The target is a nucleic acid binding protein from Bacillota.

Target sequence: MTCLAVIDTNVLVSALLSSKDDAATVQVVGRMITGEIVPLYSDVIMKEYREVLERKKFGFSPQKIEYLLSFMERFGILVQARPIDIILPDMKDIPFYKVVMEKRLDGAYLVTGNMKHFPERPYIVTPKQLLDMMDS

Starting nanobody, numbered sequentially along its chain: QVQLVESGGALVQPGGSLRLSCAASGFTSKYSHMSWYRQAPGKEREWVAAIQQVSGLTSYEDSVKGRFTISRDDARNTVYLQMNSLKPEDTAVYYCARLTNLGGDLEGYWGQGTQVTVSS

The predicted pose of the binder on its target:
Amino acid sequence: MTCLAVIDTNVLVSALLSSKDDAATVQVVGRMITGEIVPLYSDVIMKEYREVLERKKFGFSPQKIEYLLSFMERFGILVQARPIDIILPDMKDIPFYKVVMEKRLDGAYLVTGNMKHFPERPYIVTPKQLLDMMDS
Amino acid sequence: QVQLVESGGALVQPGGSLRLSCAASGFTSKYSHMSWYRQAPGKEREWVAAIQQVSGLTSYEDSVKGRFTISRDDARNTVYLQMNSLKPEDTAVYYCARLTNLGGDLEGYWGQGTQVTVSS
């Protein structure tokens, strides 16, 4: 079953930092590569991905970053989400929230480890919750 | 042992067609997809097309859309690149690649390449 998902930046960071193949974030990225998860993104989201992943503290190779982000552009769906008038605990999360809202009726999910940053919604899930739903 | 072997490269005239094959062996990776890249003399290797392992979804570089088709035959563990309406700028060594994500580390396996030359 193919799943449309907006991926929070920290999910990508966690996946690239993990040394464990069975970590939930690693599995989400793995299912992106196989096509079971289709990433939804915007130009703003992609810019944030690059800025965060390139931070020196993470030590990610430039080749690894480019592989991941180029893959997402090649197989993902670029979404031009309409503006929304909502307040979130961290307003930097608005780009992610408005993309999932734009594709909500298409069954899109927002995948984040930081649930407290968003309202409680059935389409806003942790990596583990997404994997459990896809495997059910 | 992981191995990728490309074949099918040839000299063709502009407007012609060519089908490249990539036979894979030794792959058991859970998370991967197959891609074609190309490298013209003096240029960086560039991505051309890819096909995802599970979904079968395809993606193409803008300059080849509508002219090239990537496909796979799982029974033969082979990926193809059908190239139509060939242009001189398609001249390059074409490489097959299999990309994986193992524990957050993206790794690529590459073939040796096959030469495609488009010239009148």
């Amino acid at each position: 079953m193919t799943c449309l998902a907006v991926i929070d930046t920290n999910v990508l960071v966690s996946a690239l930092l993990s040394s464990k193949d069975d970590a939930a974030t690693v599995q989400v990225v793995g299912r992106m590569i196989t096509g079971e998860i289709v990433p939804l993104y915007s130009d703003v989201i992609m810019k944030e991905y690059r800025e965060v992943l390139e931070r020196k503290k993470f030590g990610f190779s430039p080749q690894k970053i480019e592989y991941l982000l180029s893959f997402m552009e090649r197989f993902g769906i670029l979404v031009q989400a309409r503006p929304i008038d909502i307040i979130l605990p961290d307003m930097k999360d608005i780009p992610f929230y408005k993309v999932v809202m734009e594709k909500r009726l298409d069954g899109a999910y927002l995948v984040t480890g930081n649930m407290k940053h968003f309202p409680e919604r059935p389409y806003i899930v942790t990596p583990k919750q997404l994997l459990d739903m896809m495997d059910s | 042992q992981v191995q990728l072997v490309e074949s099918g490269g040839a000299l063709v005239q502009p407007g012609g067609s060519l089908r490249l094959s990539c036979a894979a062996s030794g792959f058991t990776s859970k998370y991967s997809h197959m891609s074609w890249y190309r490298q013209a003399p003096g240029k960086e290797r560039e991505w051309v097309a890819a096909i995802q392992q599970v979904s079968g979804l395809t993606s193409y570089e803008d300059s080849v859309k509508g002219r090239f088709t990537i496909s796979r035959d799982d029974a033969r563990n082979t990926v193809y690149l059908q190239m139509n309406s060939l242009k001189p700028e398609d001249t390059a060594v074409y490489y097959c690649a299999r990309l994986t994500n193992l524990g957050g580390d993206l790794e690529g396996y590459w073939g040796q390449g096959t030469q495609v030359t488009v010239s009148s």

All structures and binding effects here are computed rather than measured.

## Design 1

Q: In the binder's CDR2, I51 grazes target F75, while S59 touches R74 and F75 and hydrogen-bonds to the R74 backbone. What does I51F+S59W do?

A: It is predicted to weaken binding, so the starting sequence remains the template for further swaps. No reliable pose emerges, leaving the cause unclear.

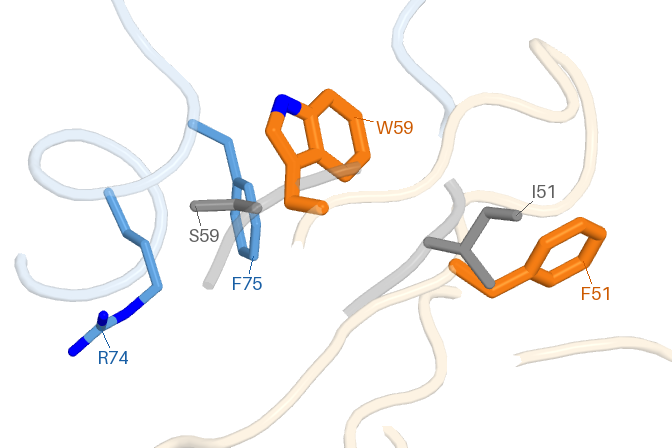
I51F+S59W near target R74 and F75, with old side chains gray, new ones orange and target residues blue. Throughout, dashed lines are the polar contacts of just the one model drawn; the text follows the consensus of the predictions, so the two can differ.

## Design 2

Q: G108 in CDR3 has no steady contact with the target. How does G108L fare?

A: It brings a large predicted gain and becomes the template. Leucine rests against target Q63 and Y67, and binder S35 gains a hydrogen bond to Y67. The added side chain probably covers surface that glycine leaves bare.

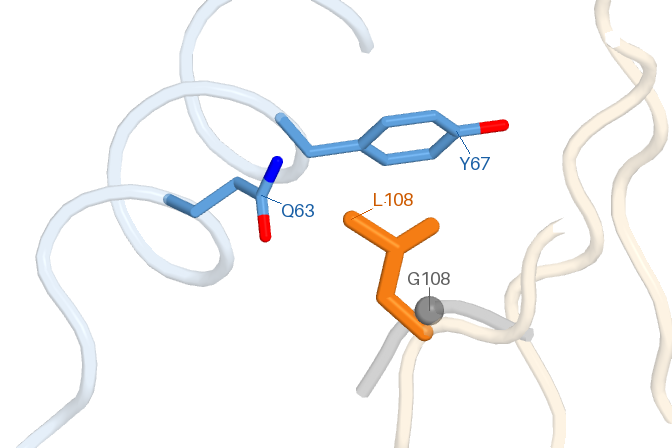
G108L by target Q63 and Y67, with the old binder laid onto the new pose.

## Design 3

Q: Y31 in CDR1 touches target Q27, G30, I33 and T34. Q52 in CDR2 hydrogen-bonds to the target's M32 backbone and touches T34, G35, F71 and F75. What about Y31F+Q52V?

A: This design is predicted to bind worse and is dropped. F31 only grazes T34, and V52 keeps just F71 and F75. A looser hold around T34 may be responsible, through either swap.

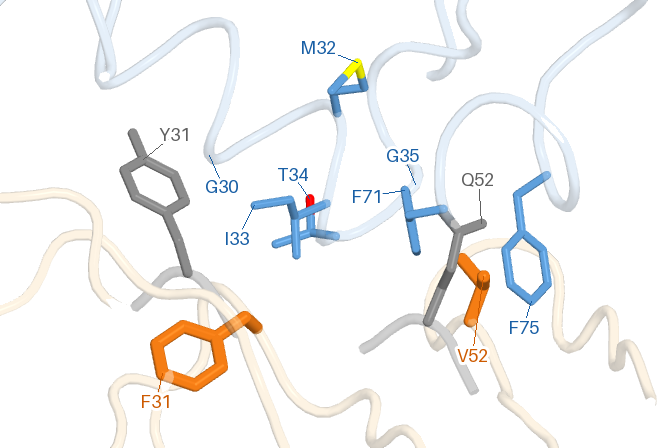
Y31F+Q52V among target G30, M32 to G35, F71 and F75.

## Design 4

Q: N101 in CDR3 only brushes target D21 and V26. What follows from N101L?

A: It is predicted to strengthen binding greatly and joins the template. Leucine nestles against target V26, V29 and I33, a hydrophobic patch that likely suits it better than a polar amide.

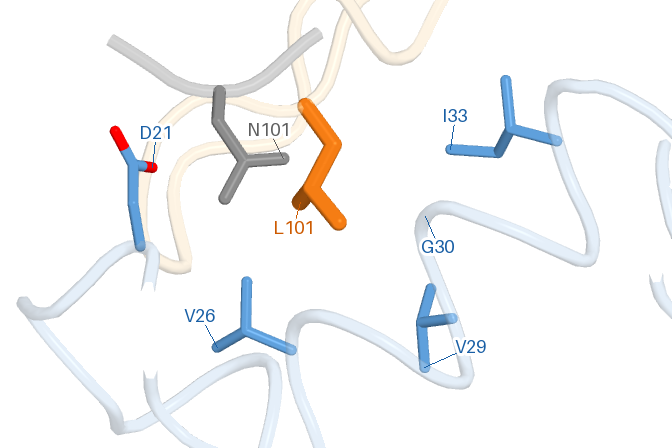
N101L near target D21, V26, V29 and I33.

## Design 5

Q: Binder Y31 now touches target G30 and T34, and L57 in CDR2 meets target F75. Does Y31E+L57P help or hurt?

A: The pair is computed to be unfavorable, so the template stays. P57 still meets F75, but E31 loses G30, and binder S55 loses its backbone bond to T34. Removing the aromatic ring or constraining CDR2 with proline could each explain this.

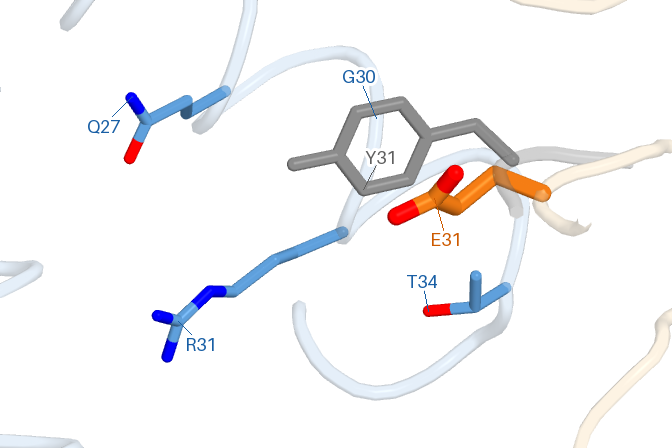
Y31E beside target Q27, G30, R31 and T34.

## Design 6

Q: S32 in CDR1 lies at the fringe of target I33 and T34. What does S32L bring?

A: A predicted loss, and serine stays. Leucine makes no closer contact, and the contacts do not explain the result.

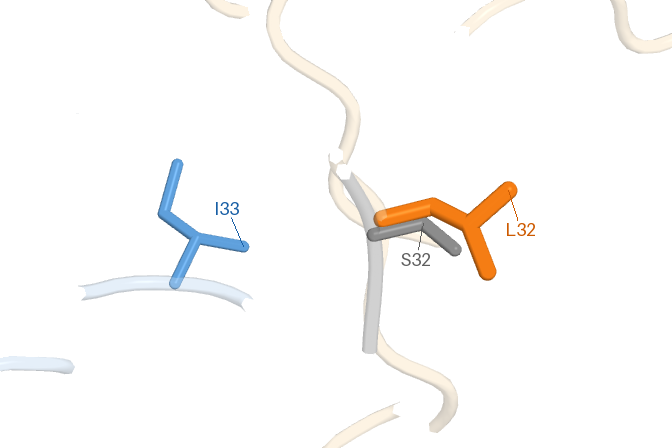
S32L near target I33.

## Design 7

Q: Binder Y31 rests on target G30 and T34, and binder L101 on V26, V29 and I33. How does Y31V+L101I compare?

A: It is predicted to bind far worse and is set aside. Both positions keep their partners, but binder S59 and G104 lose hydrogen bonds to target R74 and S18. Side chains that branch next to the backbone may shift the fit, though neither swap is isolated.

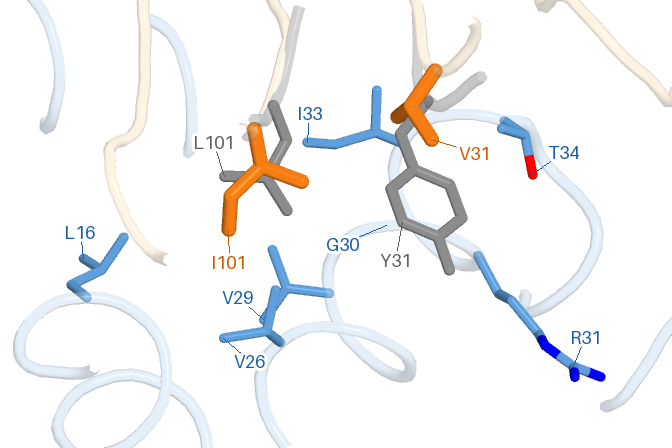
Y31V+L101I against target V26, V29, G30, I33 and T34.

## Design 8

Q: With binder L101 spanning target V26, V29 and I33, what does L101V do alone?

A: It is predicted to weaken binding, so leucine remains. Valine reaches only V26 and is probably too short to cover the patch.

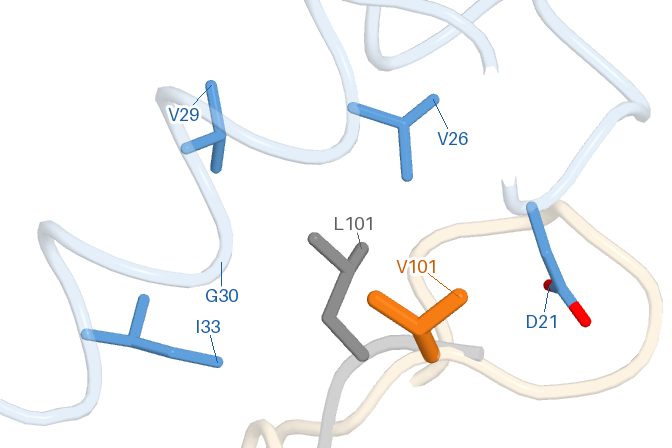
L101V facing target V26, V29 and I33.

## Design 9

Q: Binder Q52 hydrogen-bonds to the target backbone at M32 and I33, and the backbone of G103 in CDR3 bonds to target D21. What happens with Q52A+G103R?

A: Predicted binding hardly changes, and the template stands. Alanine gives up both bonds, while arginine keeps the D21 bond and lies along target S19, K20 and D21. A loss and a gain may cancel, or both may matter little.

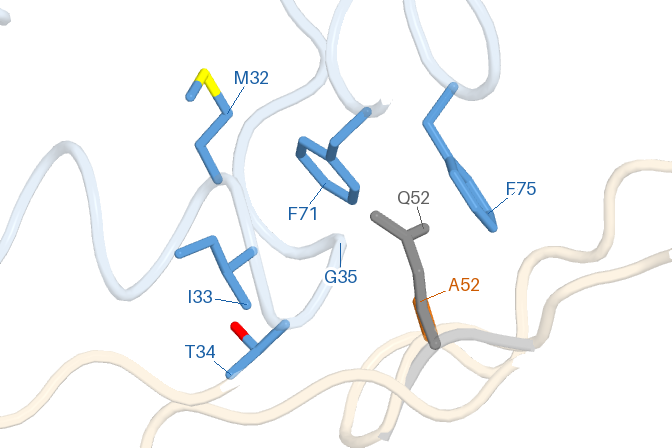
Q52A near target M32 to G35, F71 and F75.

## Design 10

Q: L102 in CDR3 skims target D21. What is the effect of L102V?

A: It is computed to be neutral and is not kept. Valine also just skims D21, suggesting that this side chain contributes little.

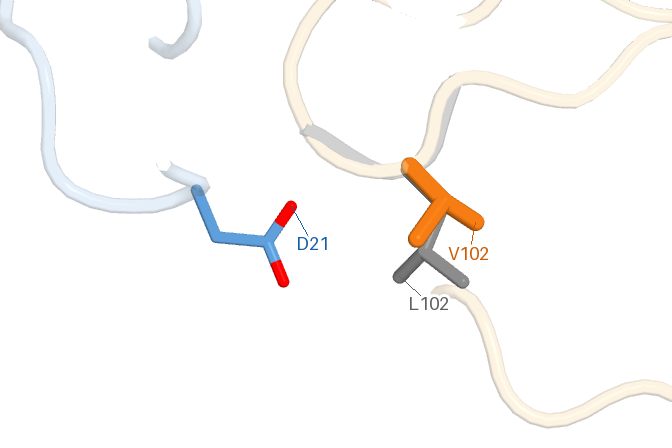
L102V beside target D21.

## Design 11

Q: Binder I51 grazes target F75, and binder S59 touches R74 and F75 while bonding to the R74 backbone. How does I51M+S59N fare?

A: It is predicted to bind about as well as the template, which stays. Methionine remains peripheral and asparagine preserves the hydrogen bond, probably leaving this region much as it is.

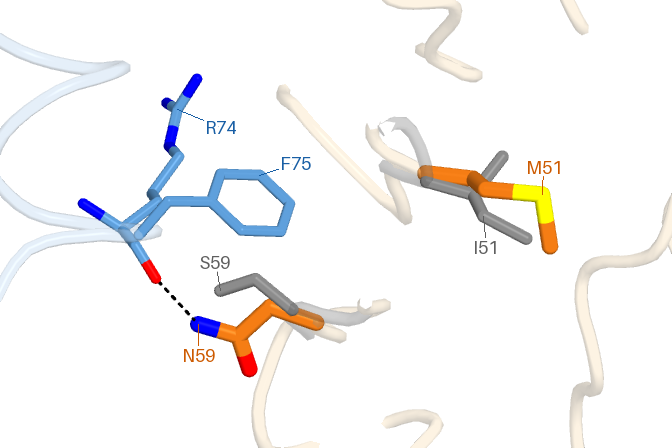
I51M+S59N by target R74 and F75.

## Design 12

Q: H33 in CDR1 sits against target F71, and binder L57 against F75. What comes of H33A+L57R?

A: The pair is computed to be favorable and becomes the template. Arginine trades the F75 contact for a hydrogen bond to the target's G35 backbone. Alanine still touches F71, now joined by binder Q52 and L99. The new bond, extra room around F71, or both could account for the gain.

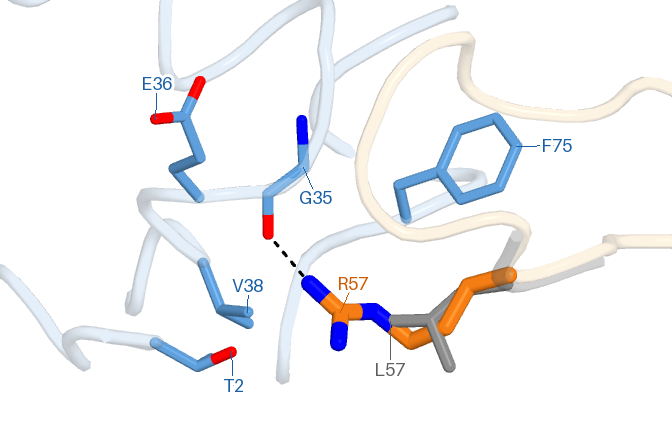
L57R near target G35, E36, V38 and F75.

## Design 13

Q: S55 in CDR2 shares a backbone hydrogen bond with target T34 and touches G35. What does S55R do?

A: Predicted binding stays level, and serine is retained. Arginine only brushes target T2, and binder R57 loses its bond to G35. New contacts from binder Q53 and V54 to T34 and G35 may compensate.

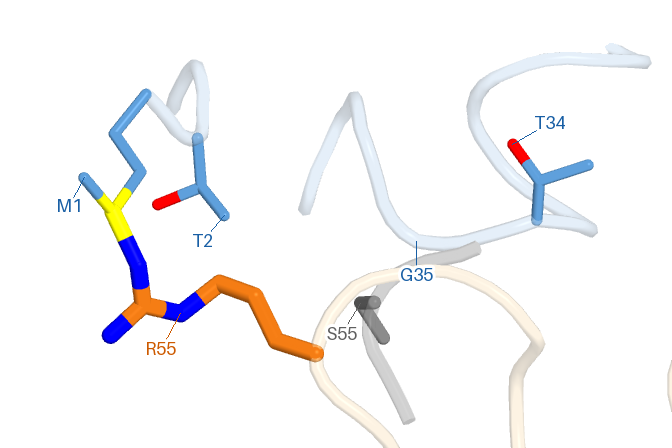
S55R with target M1, T2, T34 and G35.

## Design 14

Q: Binder Y31 covers target Q27, G30 and T34, while G104 in CDR3 bonds backbone to backbone with target S18. What about Y31L+G104R?

A: The result is a large predicted loss, and neither swap is kept. Arginine still bonds to S18, but L31 makes only glancing contact, and binder V54 and L101 lose their T34 bond and I33 contact, respectively. Either the missing ring or new bulk in CDR3 could unsettle the fit.

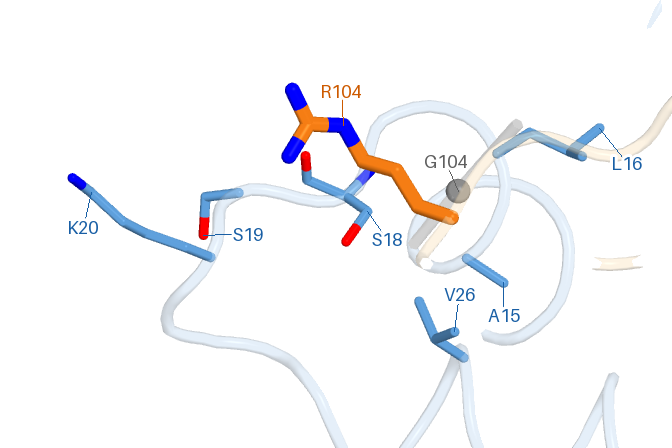
G104R near target L16, S18, S19 and K20.

## Design 15

Q: In CDR3, the G103 backbone bonds to target D21, and L106 leans on target L16 and L68. How does G103E+L106I compare?

A: No clear change is predicted, so the template holds. Isoleucine keeps both hydrophobic partners. Glutamate keeps the backbone bond and touches target S19, which may offset placing its negative charge near D21.

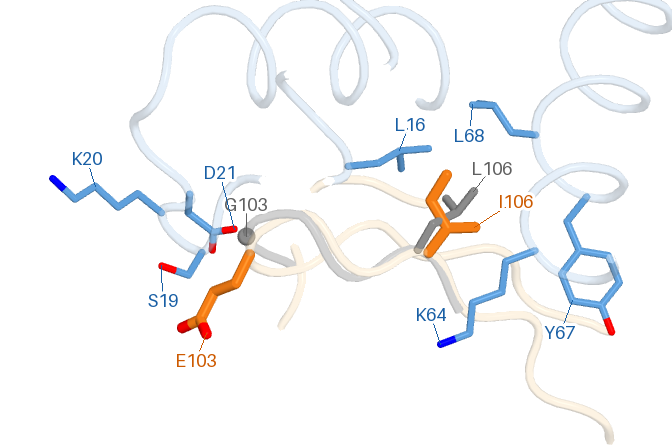
G103E+L106I among target L16, S19, D21 and L68.

## Design 16

Q: Binder R57 bonds to the target's G35 backbone, and binder L108 lies against Y67. What follows from R57H+L108E?

A: The pair is computed to be about neutral and is not adopted. Histidine exchanges the G35 bond for contact with target F75. Glutamate still lies against Y67, so having a side chain there may matter more than its being hydrophobic.

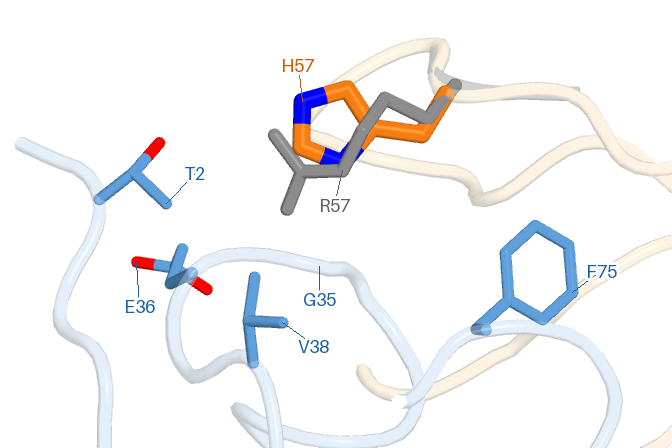
R57H near target G35, E36, V38 and F75.

## What the predictions favor

The best design carries H33A+L57R+N101L+G108L and is predicted to bind far better than the start.

Final sequence: QVQLVESGGALVQPGGSLRLSCAASGFTSKYSAMSWYRQAPGKEREWVAAIQQVSGRTSYEDSVKGRFTISRDDARNTVYLQMNSLKPEDTAVYYCARLTLLGGDLELYWGQGTQVTVSS

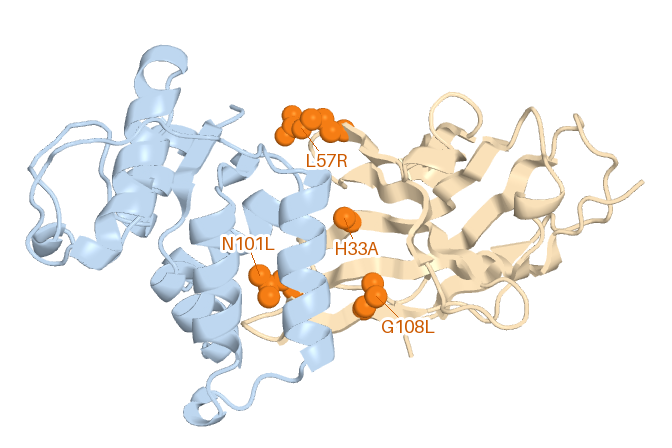
The final complex, with the target pale blue, the binder pale orange and side chains that differ from the start as orange spheres.

The clearest predicted gains lie in CDR3. Position 101 favors leucine, which spans target V26, V29 and I33 where asparagine and valine do not. Position 108 favors a side chain that reaches target Y67, with leucine preferred to glycine and glutamate tolerated in a paired swap.

Elsewhere, binder A33, A50, Q52 and L99 cover target F71 and F75, while CDR2 hydrogen-bonds to the target backbone at M32 to G35 and R74. The predictions favor a small A33 together with R57, and accept serine or asparagine at 59.

They also favor keeping binder Y31, since every design replacing it shows a predicted loss, though always alongside another swap. Y31V+L101I and Y31L+G104R are the combinations most worth avoiding, and the bulkier side chains of S32L and I51F+S59W are also computed to be unfavorable.